An arginine is a demanding thing to bind: its charged tip calls for polar partners, while its hydrocarbon stem suits nonpolar ones. This site on a bacterial thioredoxin domain-containing protein presents arginines beside an N-terminal loop with exposed backbone and small hydrophobic side chains.

Target sequence: MTGADVPAPELAVSQWFNTGEPLTLAALRGRPVLLHAFQMLCPGCVAHGTPQTQRAFELFKATDLQVIGLHTVFEHHAAMTPVSLQAFIHEYGLTFPIGVDAAGEGTPLPVTMSRYRMQGTPTSILIGRDGRIVHHGFGQQSDMALGAMIAAELAGAQTYAAKA

Starting nanobody binder: EVQLVESGGGLVQPGGSLTLSCAASGSISSIYVMAWYRQAPGKKRELVAEIMNYGMIRYMDSVKGRFTISRDNAKNSVYLQMNSLRAEDTAVYYCAATTDPEDPDNFDHWGQGTLVTVSS

The predicted pose of the binder on its target:
């Protein structure tokens, strides 16, 4: 690694949905990863971020992109349990892998949220094939902006040498 | 092994400006978060500003709009531009770093500090 940056922090997940095996960023090296941090009671997540993530999952299904939802519960903990999340996933038809961010010790903030310094939800993080964070955005973003960033990273491994 | 050395502290009048510098020895590429902390007499050390290796920045509320953190990888340095200084900004300012992205609140490298005094 000749770069100035370290790889993205590994995910700290206590429970997975919509996947047979736990996912790790280490094992996904070589594939771009779209990480969608959300809370089932977050209005921006429900109205915009999570439906957008589902559309991206469907659109890029035949590519190297790995989509991961992360339920980063930092408030209303008693209302947003894994049992509630399971019902939310079913009722909203979410089919991409979703992990529960591991609870933090002595803090309302869960572990992965803290590692990434997320401001809240929704948060969109794009990780390149080399495992480095290439985008970290809090709040709403357009489908075209998200799609363009994803497409750039899908092309990135074979075009790193094309070099700007 | 990362070592941090701060400079730029001093005496300044209210409303004035100072730039703090933190020079890193060793590889800055191994640093996930670089931060400025401060500690006033009789108070707990508090985070002032931090900058992530991918460029994201956070400020404490009371300095937002007055202080600017920046990172220069070519010079292995982080800077804190402090404008519109107030008496309550008086403190020893510390440069800090964490190299473990999976434990980023554990700042494992610290400078020795530089004193900023804001007084008329």
């Amino acid at each position: 690694m000749t770069g100035a940056d370290v790889p993205a922090p590994e995910l700290a997940v206590s429970q997975w949905f919509n996947t047979g095996e736990p996912l790790t960023l280490a094992a996904l090296r070589g594939r771009p990863v779209l990480l969608h941090a959300f809370q089932m009671l977050c209005p921006g997540c429900v109205a915009h971020g999570t439906p957008q993530t589902q559309r991206a999952f469907e659109l890029f299904k035949a590519t190297d992109l790995q989509v991961i939802g992360l339920h980063t519960v930092f408030e209303h903990h008693a209302a947003m349990t894994p049992v509630s999340l399971q019902a939310f996933i079913h009722e909203y038809g979410l089919t991409f892998p979703i992990g529960v961010d591991a609870a933090g010790e002595g803090t309302p903030l869960p572990v992965t949220m803290s590692r990434y310094r997320m401001q809240g939800t929704p948060t969109s993080i794009l990780i390149g094939r080399d495992g480095r964070i290439v985008h970290h955005g809090f709040g709403q973003q357009s489908d075209m902006a998200l799609g363009a960033m994803i497409a750039a990273e899908l092309a990135g491994a074979q075009t790193y040498a094309a070099k700007a | 092994e990362v070592q941090l050395v701060e400079s730029g502290g001093g005496l300044v009048q209210p409303g004035g400006s100072l730039t703090l510098s933190c020079a890193a020895s060793g590889s800055i590429s191994s640093i996930y978060v670089m931060a400025w902390y401060r500690q006033a007499p009789g108070k707990k050390r508090e985070l002032v500003a931090e900058i992530m290796n991918y460029g994201m920045i956070r400020y404490m509320d009371s300095v937002k709009g007055r202080f600017t953190i920046s990172r220069d990888n070519a010079k292995n340095s982080v800077y804190l531009q402090m404008n519109s200084l107030r008496a309550e900004d008086t403190a020893v300012y510390y440069c800090a770093a964490t190299t473990d992205p999976e434990d980023p609140d554990n700042f494992d490298h610290w400078g020795q500090g530089t004193l900023v005094t804001v007084s008329s």

All structures and outcomes here are computed predictions, plausible but untested by experiment.

## Candidate 1

Problem: The binder's N53 hydrogen-bonds to the backbone of target V6, and its P104 rests against target R115 and R117. What do N53W and P104Q do?

Solution: Computed binding goes down sharply, and no reliable pose emerges. Tryptophan may crowd the target loop, or losing proline may loosen the binder's CDR3 loop.

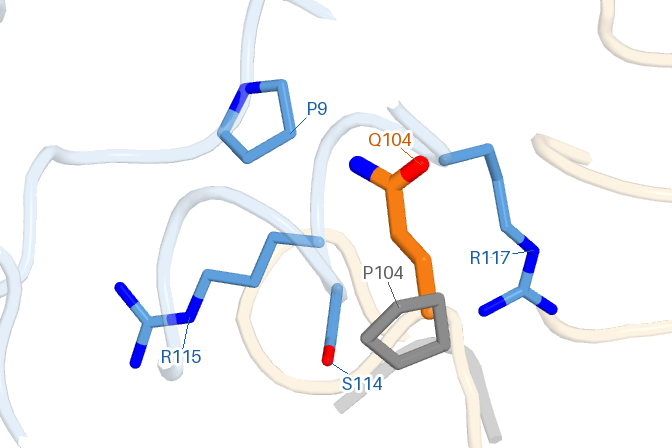
P104Q overlaid on the earlier pose, with the old side chain gray, the new one orange, and target P9, S114, R115 and R117 blue. Throughout, dashed lines are the polar contacts of just the one model drawn; a bond that most other predictions lack is treated as absent in the text.

## Candidate 2

Problem: Binder E102 hydrogen-bonds to the target's E10 backbone and R115, while F107 grazes target R117. What follows from E102G with F107S?

Solution: The modelled interface deteriorates severely, leaving the binder's placement uncertain. Flexible glycine and the loss of an aromatic ring could each unsettle CDR3.

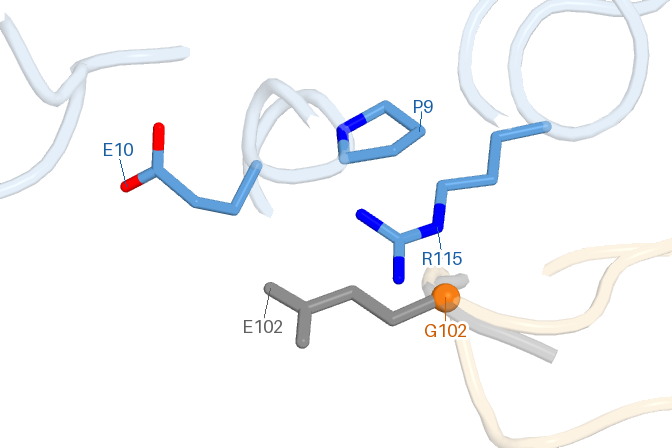
E102G on the earlier pose, near target P9, E10 and R115.

## Candidate 3

Problem: Binder S29 brushes the target's N-terminal loop, and D105 forms a salt bridge with target R117. How do S29D and D105Y fare?

Solution: Computed binding goes far down, with no dependable pose. Tyrosine cannot keep the salt bridge, and the new aspartate might repel target D5.

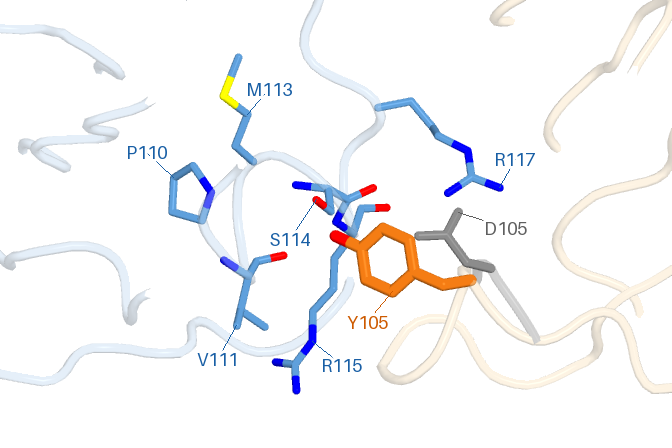
D105Y on the earlier pose, near target S114, R115 and R117.

## Candidate 4

Problem: Binder R58 lies against target R117, another positive residue, and E102 contacts target E10 and R115. What happens with R58L and E102D?

Solution: The modelled interface improves, making this the current lead. L58 has no steady contact, while D102 keeps both hydrogen bonds. Elsewhere, binder S29 now meets target D5, and N53 bonds to the target's G3 backbone. Relief of charge repulsion is a plausible cause, though neither swap is tested alone.

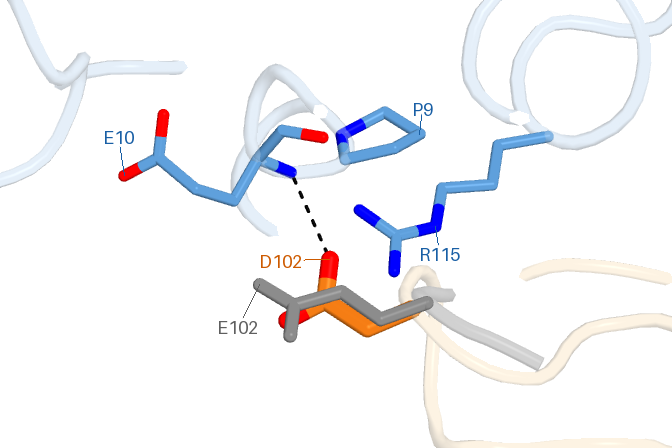
E102D beside target P9, E10 and R115.

## Candidate 5

Problem: Binder M34, in CDR1, makes no lasting contact with the target. Does M34V matter?

Solution: Computed binding goes up, and the swap joins the current lead. V34 packs against target M1. The shorter, branched side chain probably leaves room for the target's methionine while keeping its surroundings hydrophobic.

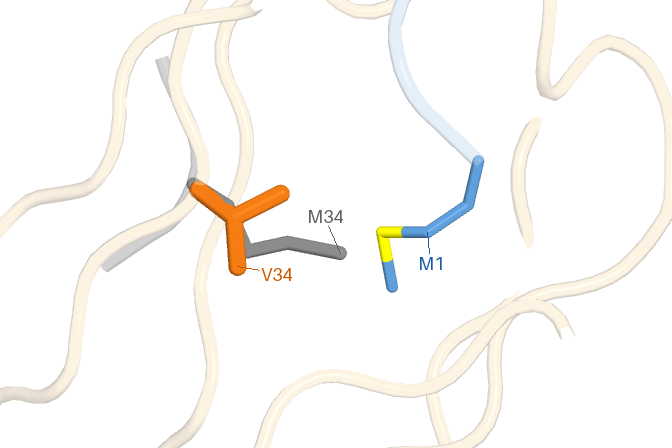
M34V beside target M1.

## Candidate 6

Problem: Binder M52 lies along target R117, which F107 only skims. What comes of M52W and F107L?

Solution: The modelled interface deteriorates greatly, and no convincing pose remains. A rigid indole may not fit where methionine bends around the arginine, although F107L could also disturb CDR3.

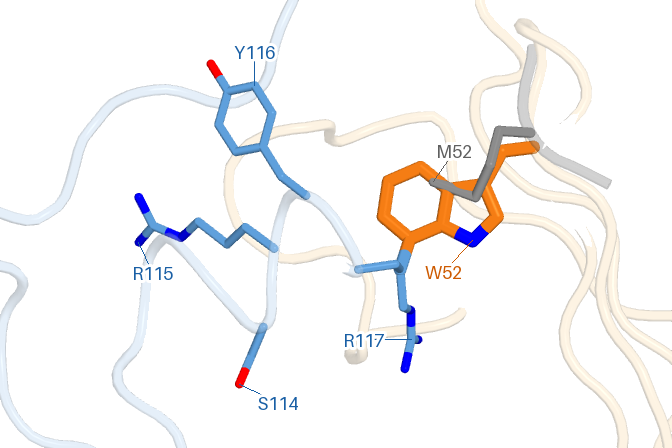
M52W beside target S114, R115, Y116 and R117.

## Candidate 7

Problem: Binder S30 lightly touches target V6, and E50 pairs with the charge of target R117. What if they become S30K and E50R?

Solution: Computed binding goes down steeply, without a trustworthy pose. E50R replaces a salt-bridge partner with a like charge, a likely penalty, but the lysine's share is unknown.

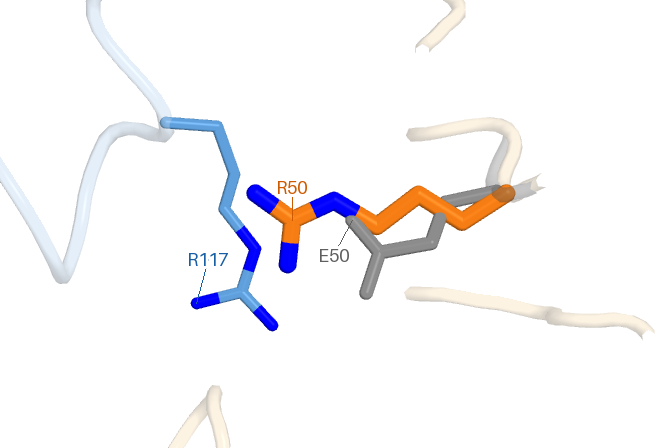
E50R on the earlier pose, near target R117.

## Candidate 8

Problem: Binder I28 grazes target M1 and G3, while D102 bonds to the target's E10 backbone and R115. How do I28T and D102E compare?

Solution: Computed binding holds about level, so the current lead stays. T28 remains peripheral. E102 keeps the R115 contacts but loses the E10 bond, and binder L58 gains contact with target Q119. The swaps may each be mild, or may offset one another.

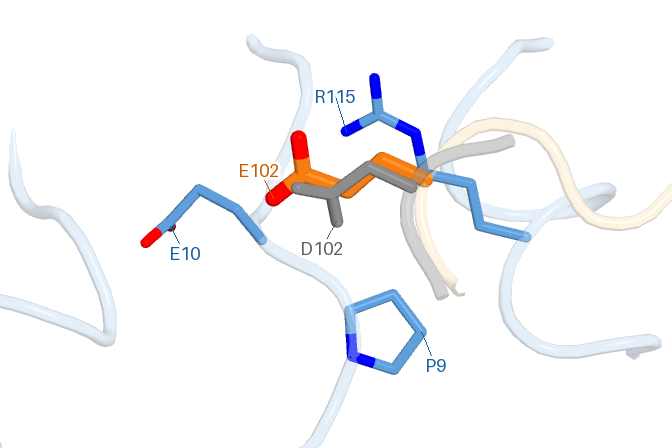
D102E beside target P9, E10 and R115.

## Candidate 9

Problem: Binder N53, in CDR2, hydrogen-bonds to the backbone of target G3. What does N53Q, one methylene longer, do?

Solution: The modelled interface deteriorates sharply. Q53 bonds to and rests against target V6 instead. Binder S29 loses its backbone bonds to target A4 and D5, and M56 loses contact with target R117. The amide is unchanged, so its extra reach probably shifts the fit of the surrounding loops.

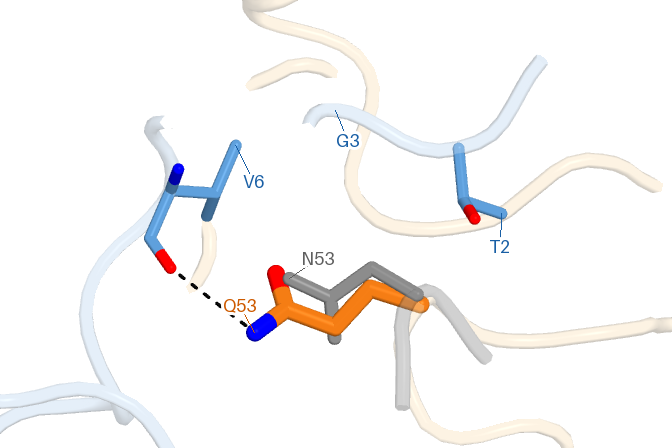
N53Q beside target T2, G3 and V6.

## Candidate 10

Problem: Binder Y54 lies against target I133 and H136, hydrogen-bonding to H136 and the Y116 backbone. Binder P104 touches target R115 and R117. What do Y54T and P104Y bring?

Solution: Computed binding goes down heavily, and the pose is unresolved. Threonine probably cannot span tyrosine's contacts, while a large ring at 104 may crowd the arginines.

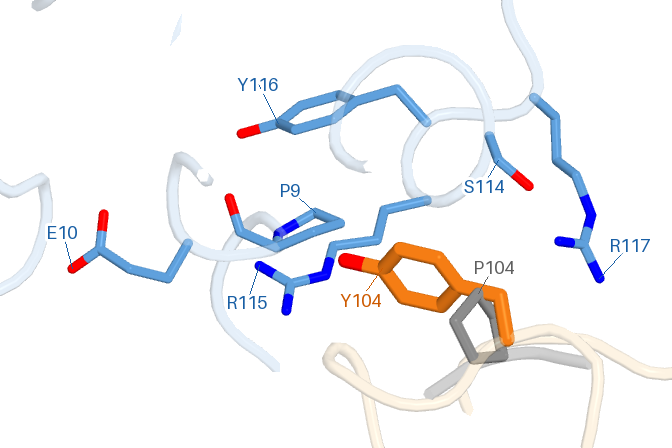
P104Y on the earlier pose, near target R115, Y116 and R117.

## Candidate 11

Problem: Binder I31 brushes the target's N-terminus, and M52 flanks target R117. What is the effect of I31L with M52E?

Solution: The modelled interface deteriorates badly, with no settled pose. Although glutamate complements arginine, it removes nonpolar packing and adds charge near binder E50. That may be costly, but I31L could contribute too.

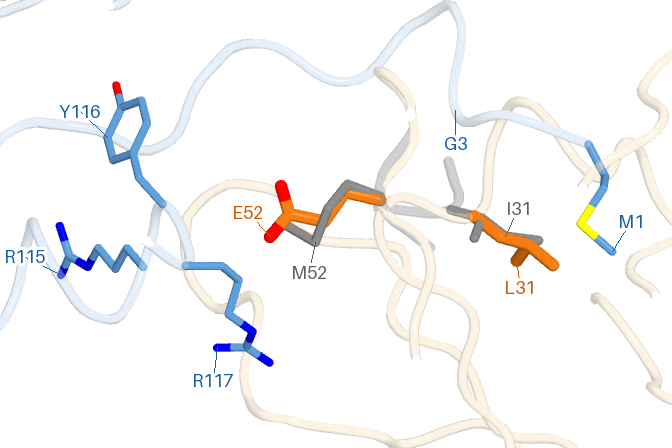
I31L and M52E on the earlier pose, near target M1, G3, R115 and R117.

## Candidate 12

Problem: Binder Y54 engages target Y116, I133 and H136, while D102 engages target E10 and R115. Where do Y54N and D102I take the design?

Solution: Computed binding goes a long way down, and the binder cannot be placed reliably. Asparagine lacks the aromatic surface and isoleucine's side chain cannot hydrogen-bond, so either swap may be responsible.

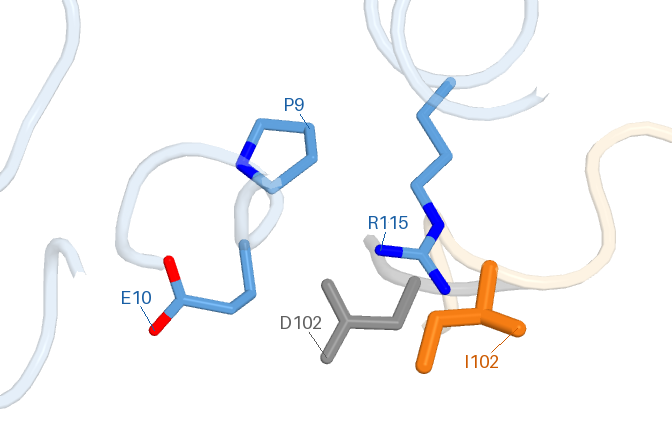
D102I on the earlier pose, near target P9, E10 and R115.

## Candidate 13

Problem: Binder S30 skims target V6, and P101 nestles against target V6 and P9. What about S30N and P101M?

Solution: The modelled interface deteriorates markedly, leaving no credible pose. Proline may both shape CDR3 and fit this small hydrophobic patch, though its loss cannot be separated from S30N.

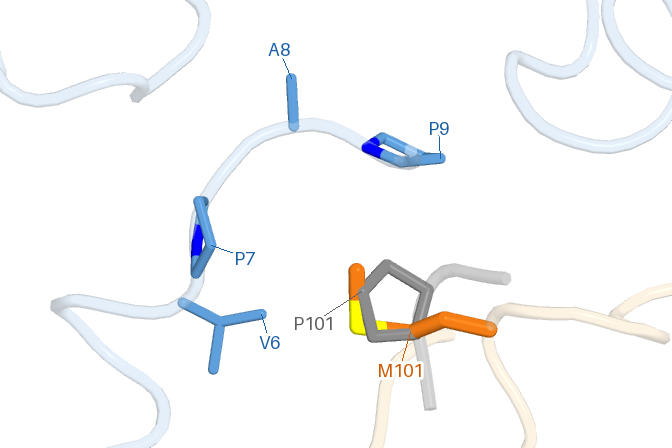
P101M beside target V6, P7, A8 and P9.

## Candidate 14

Problem: Binder I28 has only glancing contact with target M1 and G3, and V33 has no steady partner. How do I28T and V33I perform?

Solution: Computed binding goes up, and both swaps enter the current lead. T28 stays peripheral, while I33 reaches target R117. Binder N53 also packs against target G3, and L58 against target Q119. Isoleucine's extra carbon plausibly fills space beside the arginine, but V33I is not tested alone.

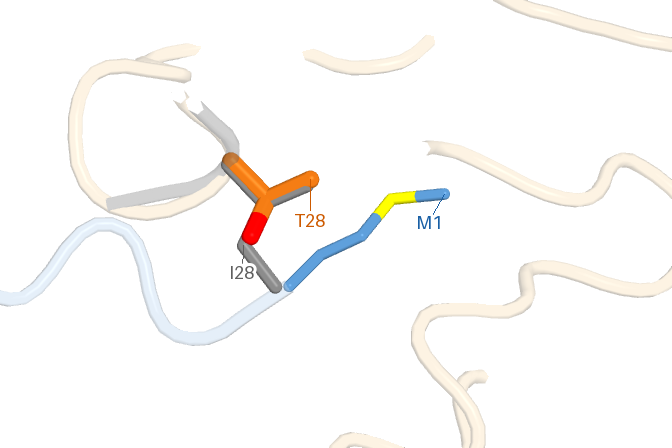
I28T beside target M1.

## Candidate 15

Problem: Binder D102 bonds to target E10 and R115, and D105 salt-bridges target R117. What results from D102E and D105Y?

Solution: Computed binding goes down drastically, with no reliable pose. Since D102E is tolerated in candidate 8, and candidate 3 also carries D105Y, trading the salt bridge for a bulky ring is the likelier cause.

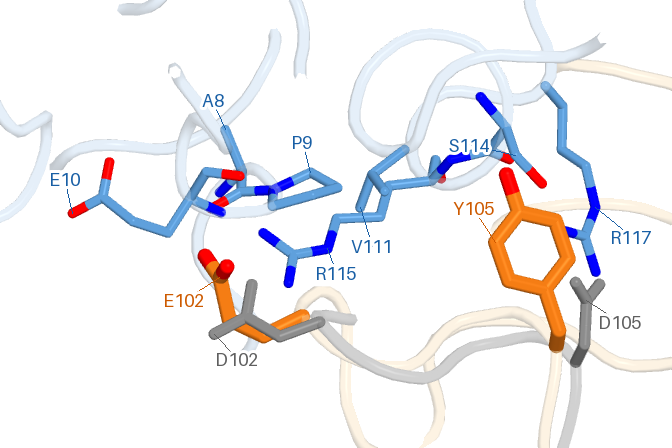
D105Y and D102E on the earlier pose, near target E10, R115 and R117.

## Candidate 16

Problem: Binder V34 touches target M1, and P104 lies against target R115 and R117, bonding to the latter through its backbone. What do V34T and P104L change?

Solution: The modelled interface deteriorates greatly. T34 still touches M1, but L104 meets target P9 instead of the arginines. Binder P101 loses target V6 and P9, and framework N73 loses its bond to the M1 backbone. Leucine may displace P101, while polar threonine may suit M1 less well.

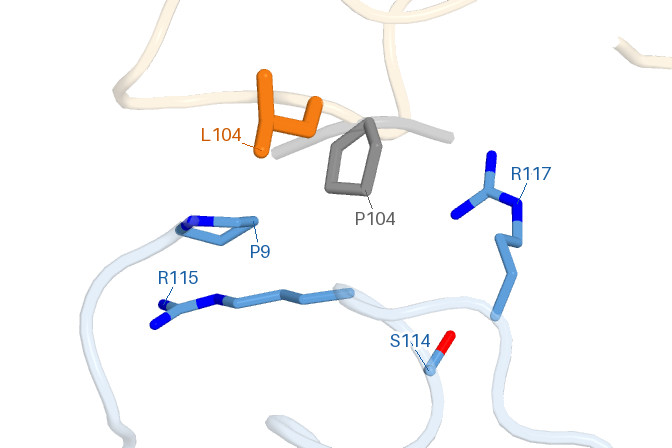
P104L beside target P9, S114, R115 and R117.

## What the predictions favor

Candidate 14 is the best overall, carrying I28T, V33I, M34V, R58L and E102D. Its computed binding is far above that of the start, and its interface is confidently predicted.

Final sequence: EVQLVESGGGLVQPGGSLTLSCAASGSTSSIYIVAWYRQAPGKKRELVAEIMNYGMILYMDSVKGRFTISRDNAKNSVYLQMNSLRAEDTAVYYCAATTDPDDPDNFDHWGQGTLVTVSS

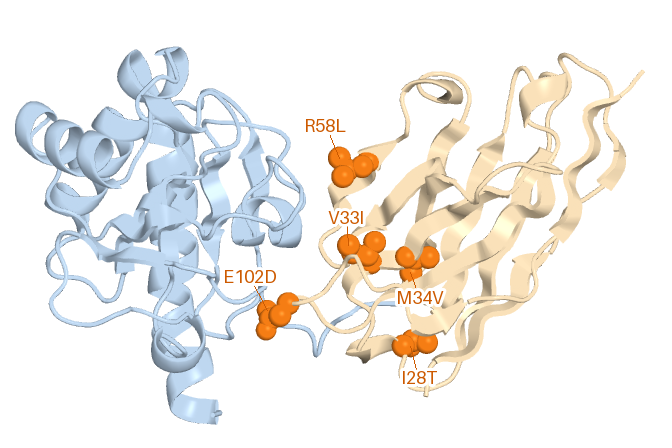
The whole final complex, with the target pale blue, the binder pale orange and side chains that differ from the start as orange spheres.

Around target R117, the predictions favor acids at binder positions 50 and 105 for the charged tip, with nonpolar packing from I33, M52, M56, L58 and P104. Nearby, they favor tyrosine at 54 against target I133 and H136, and an acid of either length at 102 beside target R115.

Along the target's N-terminal loop, they favor a close fit. The clearest evidence, from single swaps, supports compact valine at binder position 34 for target M1 and short asparagine at 53 for the target's G3 backbone. Binder S29 pairs with the loop's backbone, while Y32 and P101 cover target V6 and P9.

The predictions argue against lengthening N53. Less certainly, because the swaps come in pairs, they also disfavor positive charge near target R117, removing either salt bridge, a bulky or charged residue at 52, shrinking Y54, and replacing either CDR3 proline.